Changing an antibody Fv against an Rrf2 family repressor

The target is an Rrf2 family nitric oxide-sensitive transcriptional repressor from Pseudomonadota, possibly just one domain of it.

Target sequence: MQLTSYTDYSLRALLYIGKNPDRLVTVSEITDHYGVSRNHMVKVVHNLGAHGFIQTVRGKSGGMRLAKKPEEIMIADVVILTEPHMNIQECFSRDTNTCPLIDNCSLMGVLYKARRAFMQVLEEQSLADIL

Starting Fv: VH: EVQLVESGGGLVQPGGSLRLSCAASGFTSKIYVDHWVRQAPGKGLEWVAYIITYFRDASYADSVKGRFTISADTSKNTAYLQMNSLRAEDTAVYYCARTDLTDISSIRGLEQYYFDYWGQGTLVTVSS VL: DIQMTQSPSSLSASVGDRVTITCRASQSIIFRLAWYQQKPGKAPKLLIYSFDTLQSGVPSRFSGSRSGTDFTLTISSLQPEDFATYYCQQGRPSSPTFGQGTKVEIK

Computed backbone of the complex, before any changes:
């Protein structure tokens, strides 16, 4: 299982913005700091704004700041909104499932539990915990 | 067609014990979560406990931790709630409910529990 | 645990009225909200899950919406069978919780 670069960029953007609470942060600052594509970061920031994690301010002196306190931004919520799926194995994808184990409820139950344990750890962590 | 049937309710003295059963029939779900939800007379709904079947992973509301134990027997398609050290405030109708996890490919389907199916309820009265 | 605060606790309405019930979560639950209808002596019935998705067989006069941590159940034109108590429920797998309920009574 591997988180997408979209999720990684989303978490990195939030960390950078959260470490600068007293000023607006620009997309260019973030992309320069991490060495990442501006086009990807613009999409990331747009999605974070749409889901209420950041506020954007337009204009020449514009930028971004957190829309919530860091302790109110849960890591699991960011992951849920940025991951298209959380399949540990092919068997979890009903639309593309060619797995020979689909009839084995015991193994599927174990894999479901593993996925829930992963998410449960993230549900207990806020942005504040990783600043 | 699908059905959840609770049993085992009754009158018990404070400090006593009861075991509730929830028998399921007609379900074709491969992965599911069995819940107990209670409602005190004239009051709202309170989630009590769940168990994820096949690996018996359980969670409890704070109000019942240490006193109640949820379990399941998948060969009988039955969930149980063992209630010990009962108190007057445990007096309620106890519903069993089921979350169907059939759509395990969707993150939205796996990251929320809502109660698709409900039984008729069984009354537990804790009184001197 | 996440507290769910419903308002109002009760309301009176006439057949044909538009009815709105609100529910506020104490923390972010994203989409994880369900609405239930309960009539006296009956088990609750799921109306809406994922804050805006109607359960199969639920009339289209029921709808749900979200603004941040505020959730709304709307009945666009109240029918005689809609007089009941309504509950919201947040669905985080760690600890699901219910609102205190809203009783919808005939005026």

The starting design has no reliable placement on the target, so its contacts cannot yet be assigned. All structures and binding effects here are computed, and none has been tested experimentally. Antibody residues are numbered sequentially along each chain and prefixed H: for heavy or L: for light, while target residues have no prefix. Each mutant is built from and compared with the incumbent, the best design so far.

1. H:S105T + H:I107L alters two CDR-H3 residues that have no known partners. The pair is predicted to be harmless but brings no gain, and the starting design stays. An added methyl group and a shifted branch are conservative changes, and the Fv still finds no definite position.

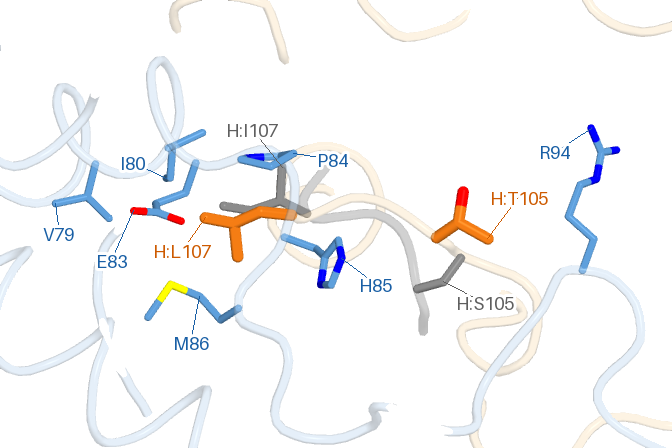
H:S105T + H:I107L beside target I80, E83 and M86, with old side chains gray, new ones orange and target residues blue. Dashes in these pictures mark polar contacts in a single prediction; a bond that most other predictions lack is treated as absent in the text.

2. H:S106P + H:E111V + L:R92N + L:S94Y changes CDR-H3 and CDR-L3, again at positions without assigned contacts. The prediction is that this is harmful, so it is discarded. The mutant removes charges and constrains the heavy-chain loop with proline, but without a credible pose, no contact explains the loss.

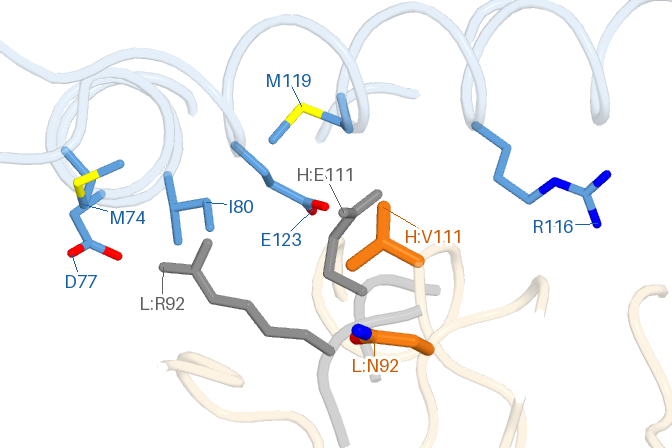
H:E111V + L:R92N with target D77, R116, M119 and E123.

3. H:F55I replaces a CDR-H2 aromatic ring, so far unplaced, with a branched aliphatic group. It comes out as neutral in the prediction and is not kept. The isoleucine rests against G109, V110 and K113 on a target helix, but this local fit evidently offers no overall advantage.

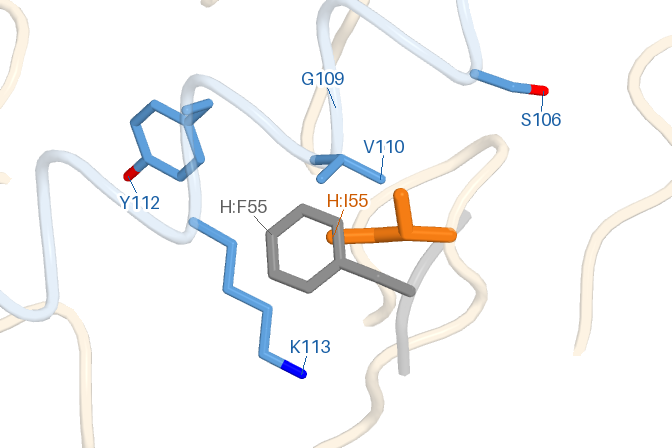
H:F55I with target G109, V110 and K113.

4. H:I104P puts proline into CDR-H3 in place of an isoleucine with no established partner. The change is predicted to be harmless, though no improvement, and the incumbent stands. Proline only grazes R94, probably too little to anchor the loop.

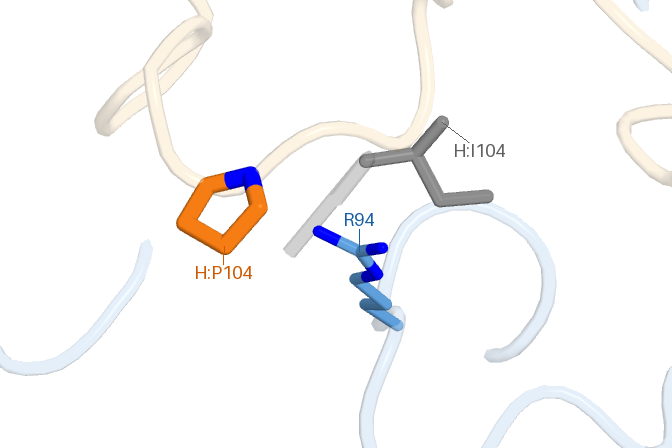
H:I104P near target R94, with the old binder laid onto the new pose.

5. H:I104F + H:I107R exchanges two unplaced CDR-H3 isoleucines for an aromatic ring and a positive charge. Predicted binding is essentially unchanged, and neither change is retained. The pose remains uncertain, so this says little about either position's preferences.

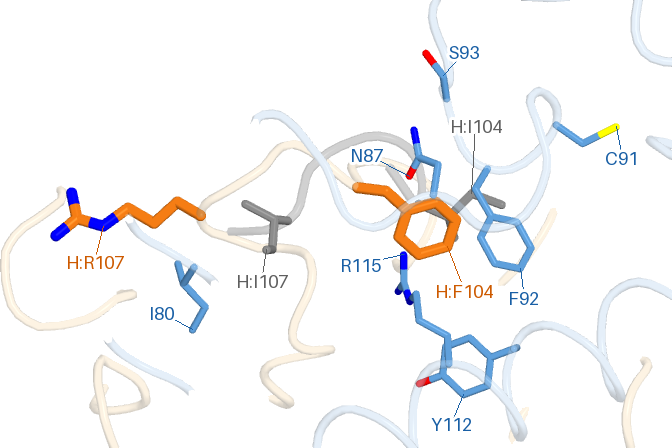
H:I104F + H:I107R with target I80, F92, Y112 and R115.

6. H:I107L + L:S94E pairs a CDR-H3 leucine with a CDR-L3 acid, where neither old residue has a defined contact. The combination is predicted to be helpful and becomes the incumbent. H:L107 nestles against hydrophobic I80 and M86, while L:E94 forms a salt bridge with R116 and lies against Q120. A nonpolar anchor and a charge pair may together fix the orientation. The same leucine brought no gain in mutant 1, so it cannot simply take the credit.

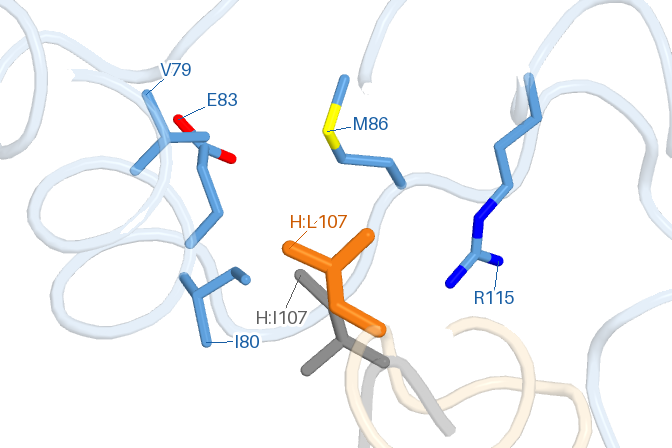
H:I107L with target V79, I80, E83 and M86.

7. H:Y54K + H:D57I + H:I104P + H:L110P reworks CDR-H2 and CDR-H3. In the incumbent, H:Y54 touches C105, H:D57 forms a salt bridge with K113, and H:I104 meets F92. H:L110 lies against Y112 and R115, with a backbone hydrogen bond to Y112. The set is predicted to be helpful, and all four changes carry forward. H:K54 still touches C105, and H:I57 covers Y112 and K113. H:P104 keeps F92 and bonds to R115 through its backbone, whereas H:P110 has no persistent partner. Added nonpolar packing may outweigh the lost salt bridge, though the individual contributions are unresolved.

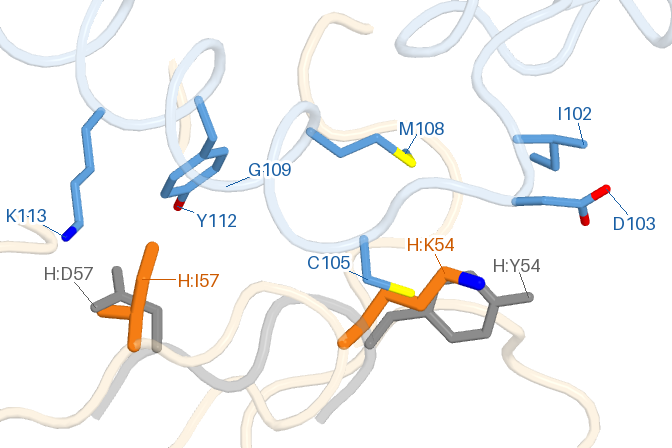
H:Y54K + H:D57I with target C105, G109, Y112 and K113.

8. H:P104L + H:S105G changes adjacent CDR-H3 residues that both touch F92, the proline also making a backbone hydrogen bond to R115. Modeling predicts a helpful effect, giving a new incumbent. H:L104 preserves the proline's contacts and extends to T96 and Y112. H:G105 forms backbone-to-backbone hydrogen bonds with M86 and F92, and in CDR-H1, H:K30 now reaches N97 and I102. Leucine probably fills the hydrophobic patch better while glycine lets the main chain approach closely.

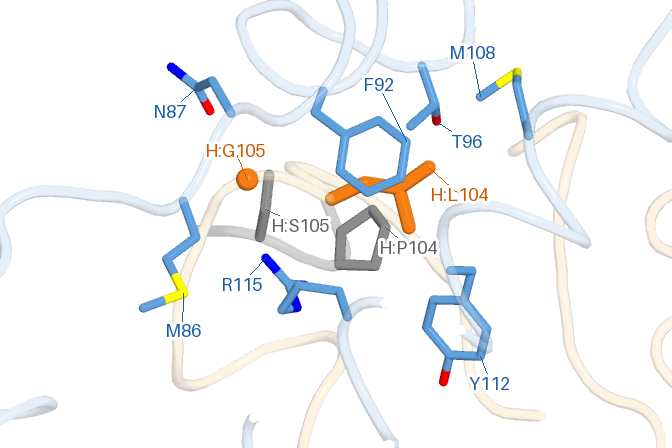
H:P104L + H:S105G with target M86, F92, T96, Y112 and R115.

9. H:I57D restores the original aspartate where isoleucine lies against Y112 and K113. This is predicted to be harmful, and isoleucine stays. Aspartate touches K113 without recovering the salt bridge and loses Y112. Farther away, H:L104 lets go of T96 and L:E94 of Q120. Despite the nearby lysine, this site appears to favor nonpolar packing over an opposite charge.

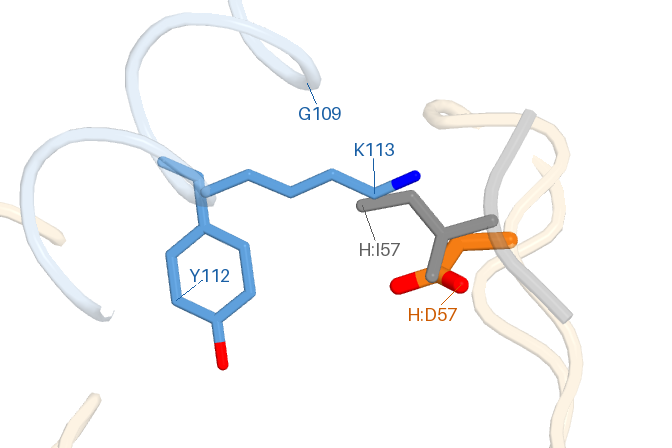
H:I57D with target G109, Y112 and K113.

10. H:Y113R replaces a CDR-H3 tyrosine that hydrogen-bonds to target Y112. By prediction the change is helpful, and the mutant takes over as incumbent. Arginine also bonds to Y112, so the direct contact does not explain the gain. In CDR-H2, H:I52 now meets Y112 and H:K54 bonds to the backbone of I102, suggesting that the neighboring loop seats better.

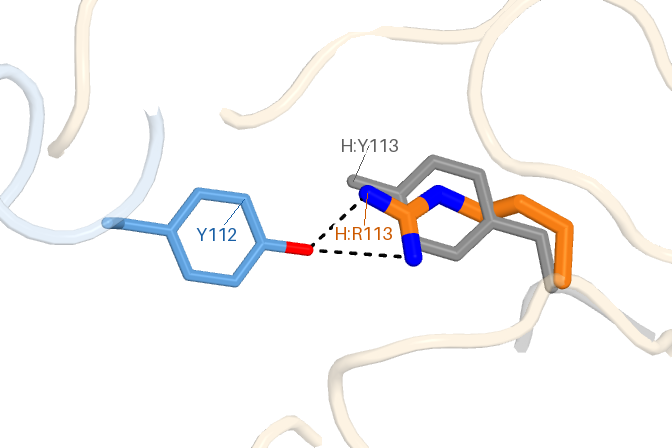
H:Y113R with target Y112.

11. H:L107I + L:E94S returns both positions to their starting residues. H:L107 currently touches I80, E83, M86, R115 and M119 and shares a backbone hydrogen bond with P84, while L:E94 engages R116 and Q120. The reversion is predicted to be very harmful and is rejected. Isoleucine touches I80, H85 and M86 but loses the P84 bond and the reach to R115 and M119. Serine holds nothing steadily. Branching nearer the backbone may spoil the fit just as the salt bridge disappears, but the two effects cannot be separated.

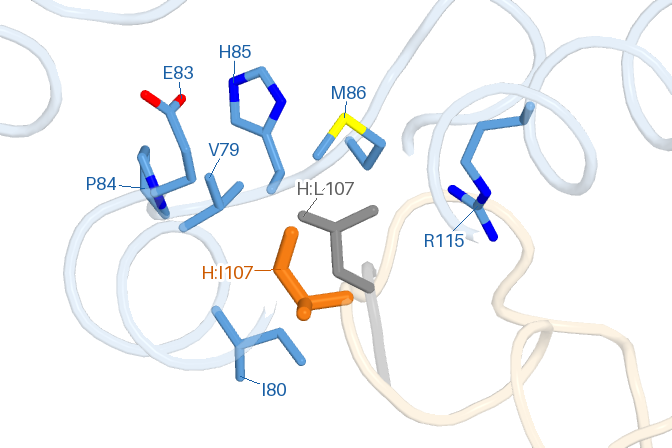
H:L107I with target I80, P84, H85, M86 and R115.

12. H:K30S + H:P110L changes CDR-H1 and CDR-H3. The lysine lies against N97 and I102 and bonds to N97 through its backbone, and the proline now has a backbone hydrogen bond to Y112. Together the changes are predicted to be harmful, leaving the incumbent in place. H:L110 keeps that bond and adds packing on Y112, but H:S30 has no lasting contact, and neighboring H:T28 and H:I31 lose their hold on T96, N97 and I102. Loosening of CDR-H1 is the likelier cause.

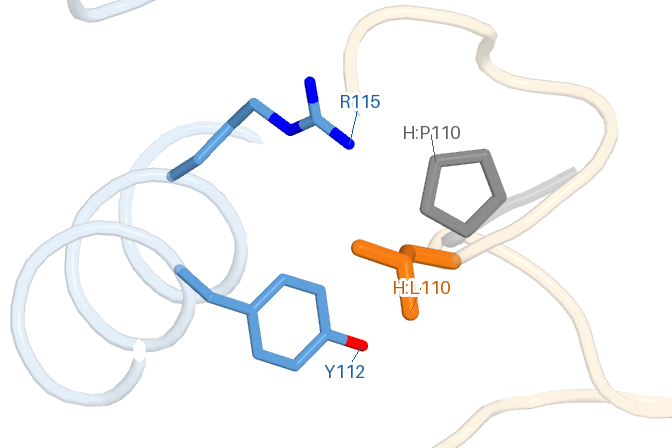
H:P110L with target Y112 and R115.

13. H:I57Y + H:L101H introduces rings where the CDR-H2 isoleucine touches Y112 and K113 and the CDR-H3 leucine makes a backbone hydrogen bond to T96. A strongly harmful effect is predicted, so neither is kept. Tyrosine retains the isoleucine's partners, but histidine loses T96, and CDR-H1 gives up its bonds to N97. This points toward disturbed packing around H:H101, although the bulkier tyrosine could contribute.

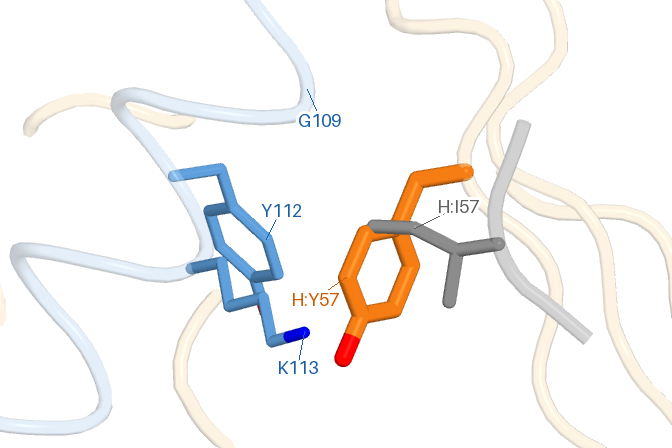
H:I57Y with target G109, Y112 and K113.

14. H:K30L + H:T102L + H:G105K + H:P110Y spans CDR-H1 and CDR-H3. H:K30 holds N97 and I102, H:T102 brushes T96, and H:P110 bonds to Y112. The backbone of H:G105 bonds to M86, F92 and now R115. This mutant is predicted to be very harmful and is dropped. The Fv shifts position: H:L102 meets F92 and H:Y110 meets Y112, but H:L30 merely skims S93 and H:K105 has no stable partner. A long side chain may not fit where glycine sat, though any of the changes could share the blame.

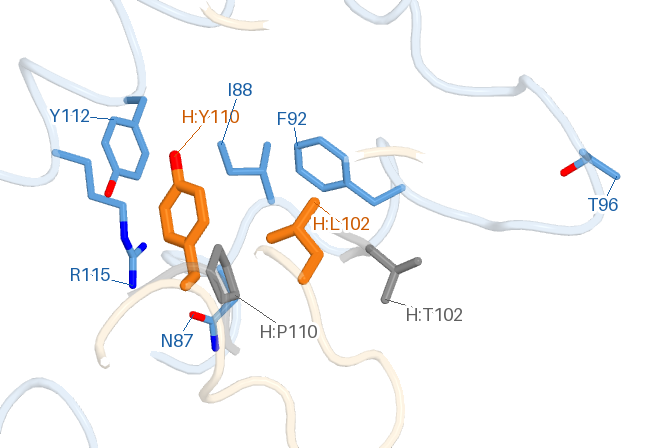
H:T102L + H:P110Y with target F92, T96, Y112 and R115.

15. H:D103Y + H:G105V enlarges two CDR-H3 residues, an aspartate that hydrogen-bonds to H85 and the glycine that bonds to M86, F92 and R115. The predicted result is severely harmful, and the incumbent remains. Those bonds vanish, leaving valine against R94 and tyrosine scarcely reaching it, and CDR-H1 again loses its bonds to N97. As in mutant 14, added bulk plausibly prevents the loop's close approach, although neither mutant replaces the glycine alone.

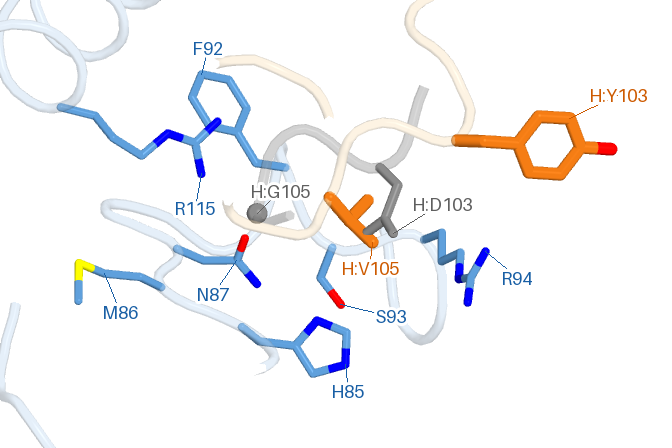
H:D103Y + H:G105V with target H85, M86, F92, R94 and R115.

The best design overall is mutant 10, which carries H:Y54K + H:D57I + H:I104L + H:S105G + H:I107L + H:L110P + H:Y113R + L:S94E. It is predicted to bind far better than the start, with a confidently modeled interface.

Final Fv: VH: EVQLVESGGGLVQPGGSLRLSCAASGFTSKIYVDHWVRQAPGKGLEWVAYIITKFRIASYADSVKGRFTISADTSKNTAYLQMNSLRAEDTAVYYCARTDLTDLGSLRGPEQRYFDYWGQGTLVTVSS VL: DIQMTQSPSSLSASVGDRVTITCRASQSIIFRLAWYQQKPGKAPKLLIYSFDTLQSGVPSRFSGSRSGTDFTLTISSLQPEDFATYYCQQGRPESPTFGQGTKVEIK

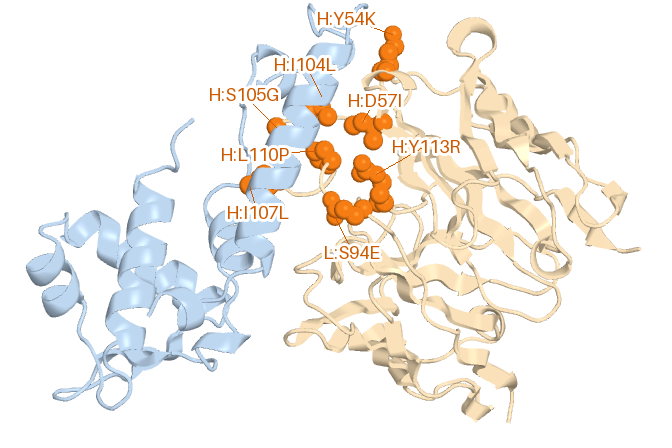
The whole final complex, with the target pale blue, the binder pale orange and side chains that differ from the start as orange spheres.

Against this target, the predictions favor a CDR-H3 that combines hydrophobic anchors with close backbone contact. H:L104 covers F92, T96 and Y112, and H:L107 fits among I80, M86 and M119. Between them, H:G105 brings the main chain up to M86, F92 and R115. Around Y112, the models favor nonpolar H:I57 over aspartate and H:R113 over tyrosine, the two preferences established by single changes. H:F55 adds aromatic packing along the same helix, while H:K30, H:I31 and H:L101 hold the loop containing T96, N97 and I102.

The favored design also matches the target's charges: L:E94 pairs with R116, H:E111 with R115 and R116, L:R32 with E123, and framework L:R66 with D77. The predictions argue against an acid at H:57 and, less directly because the changes came in groups, against bulk in place of H:G105, giving up H:L107 together with L:E94, and changes that pull CDR-H1 away from N97.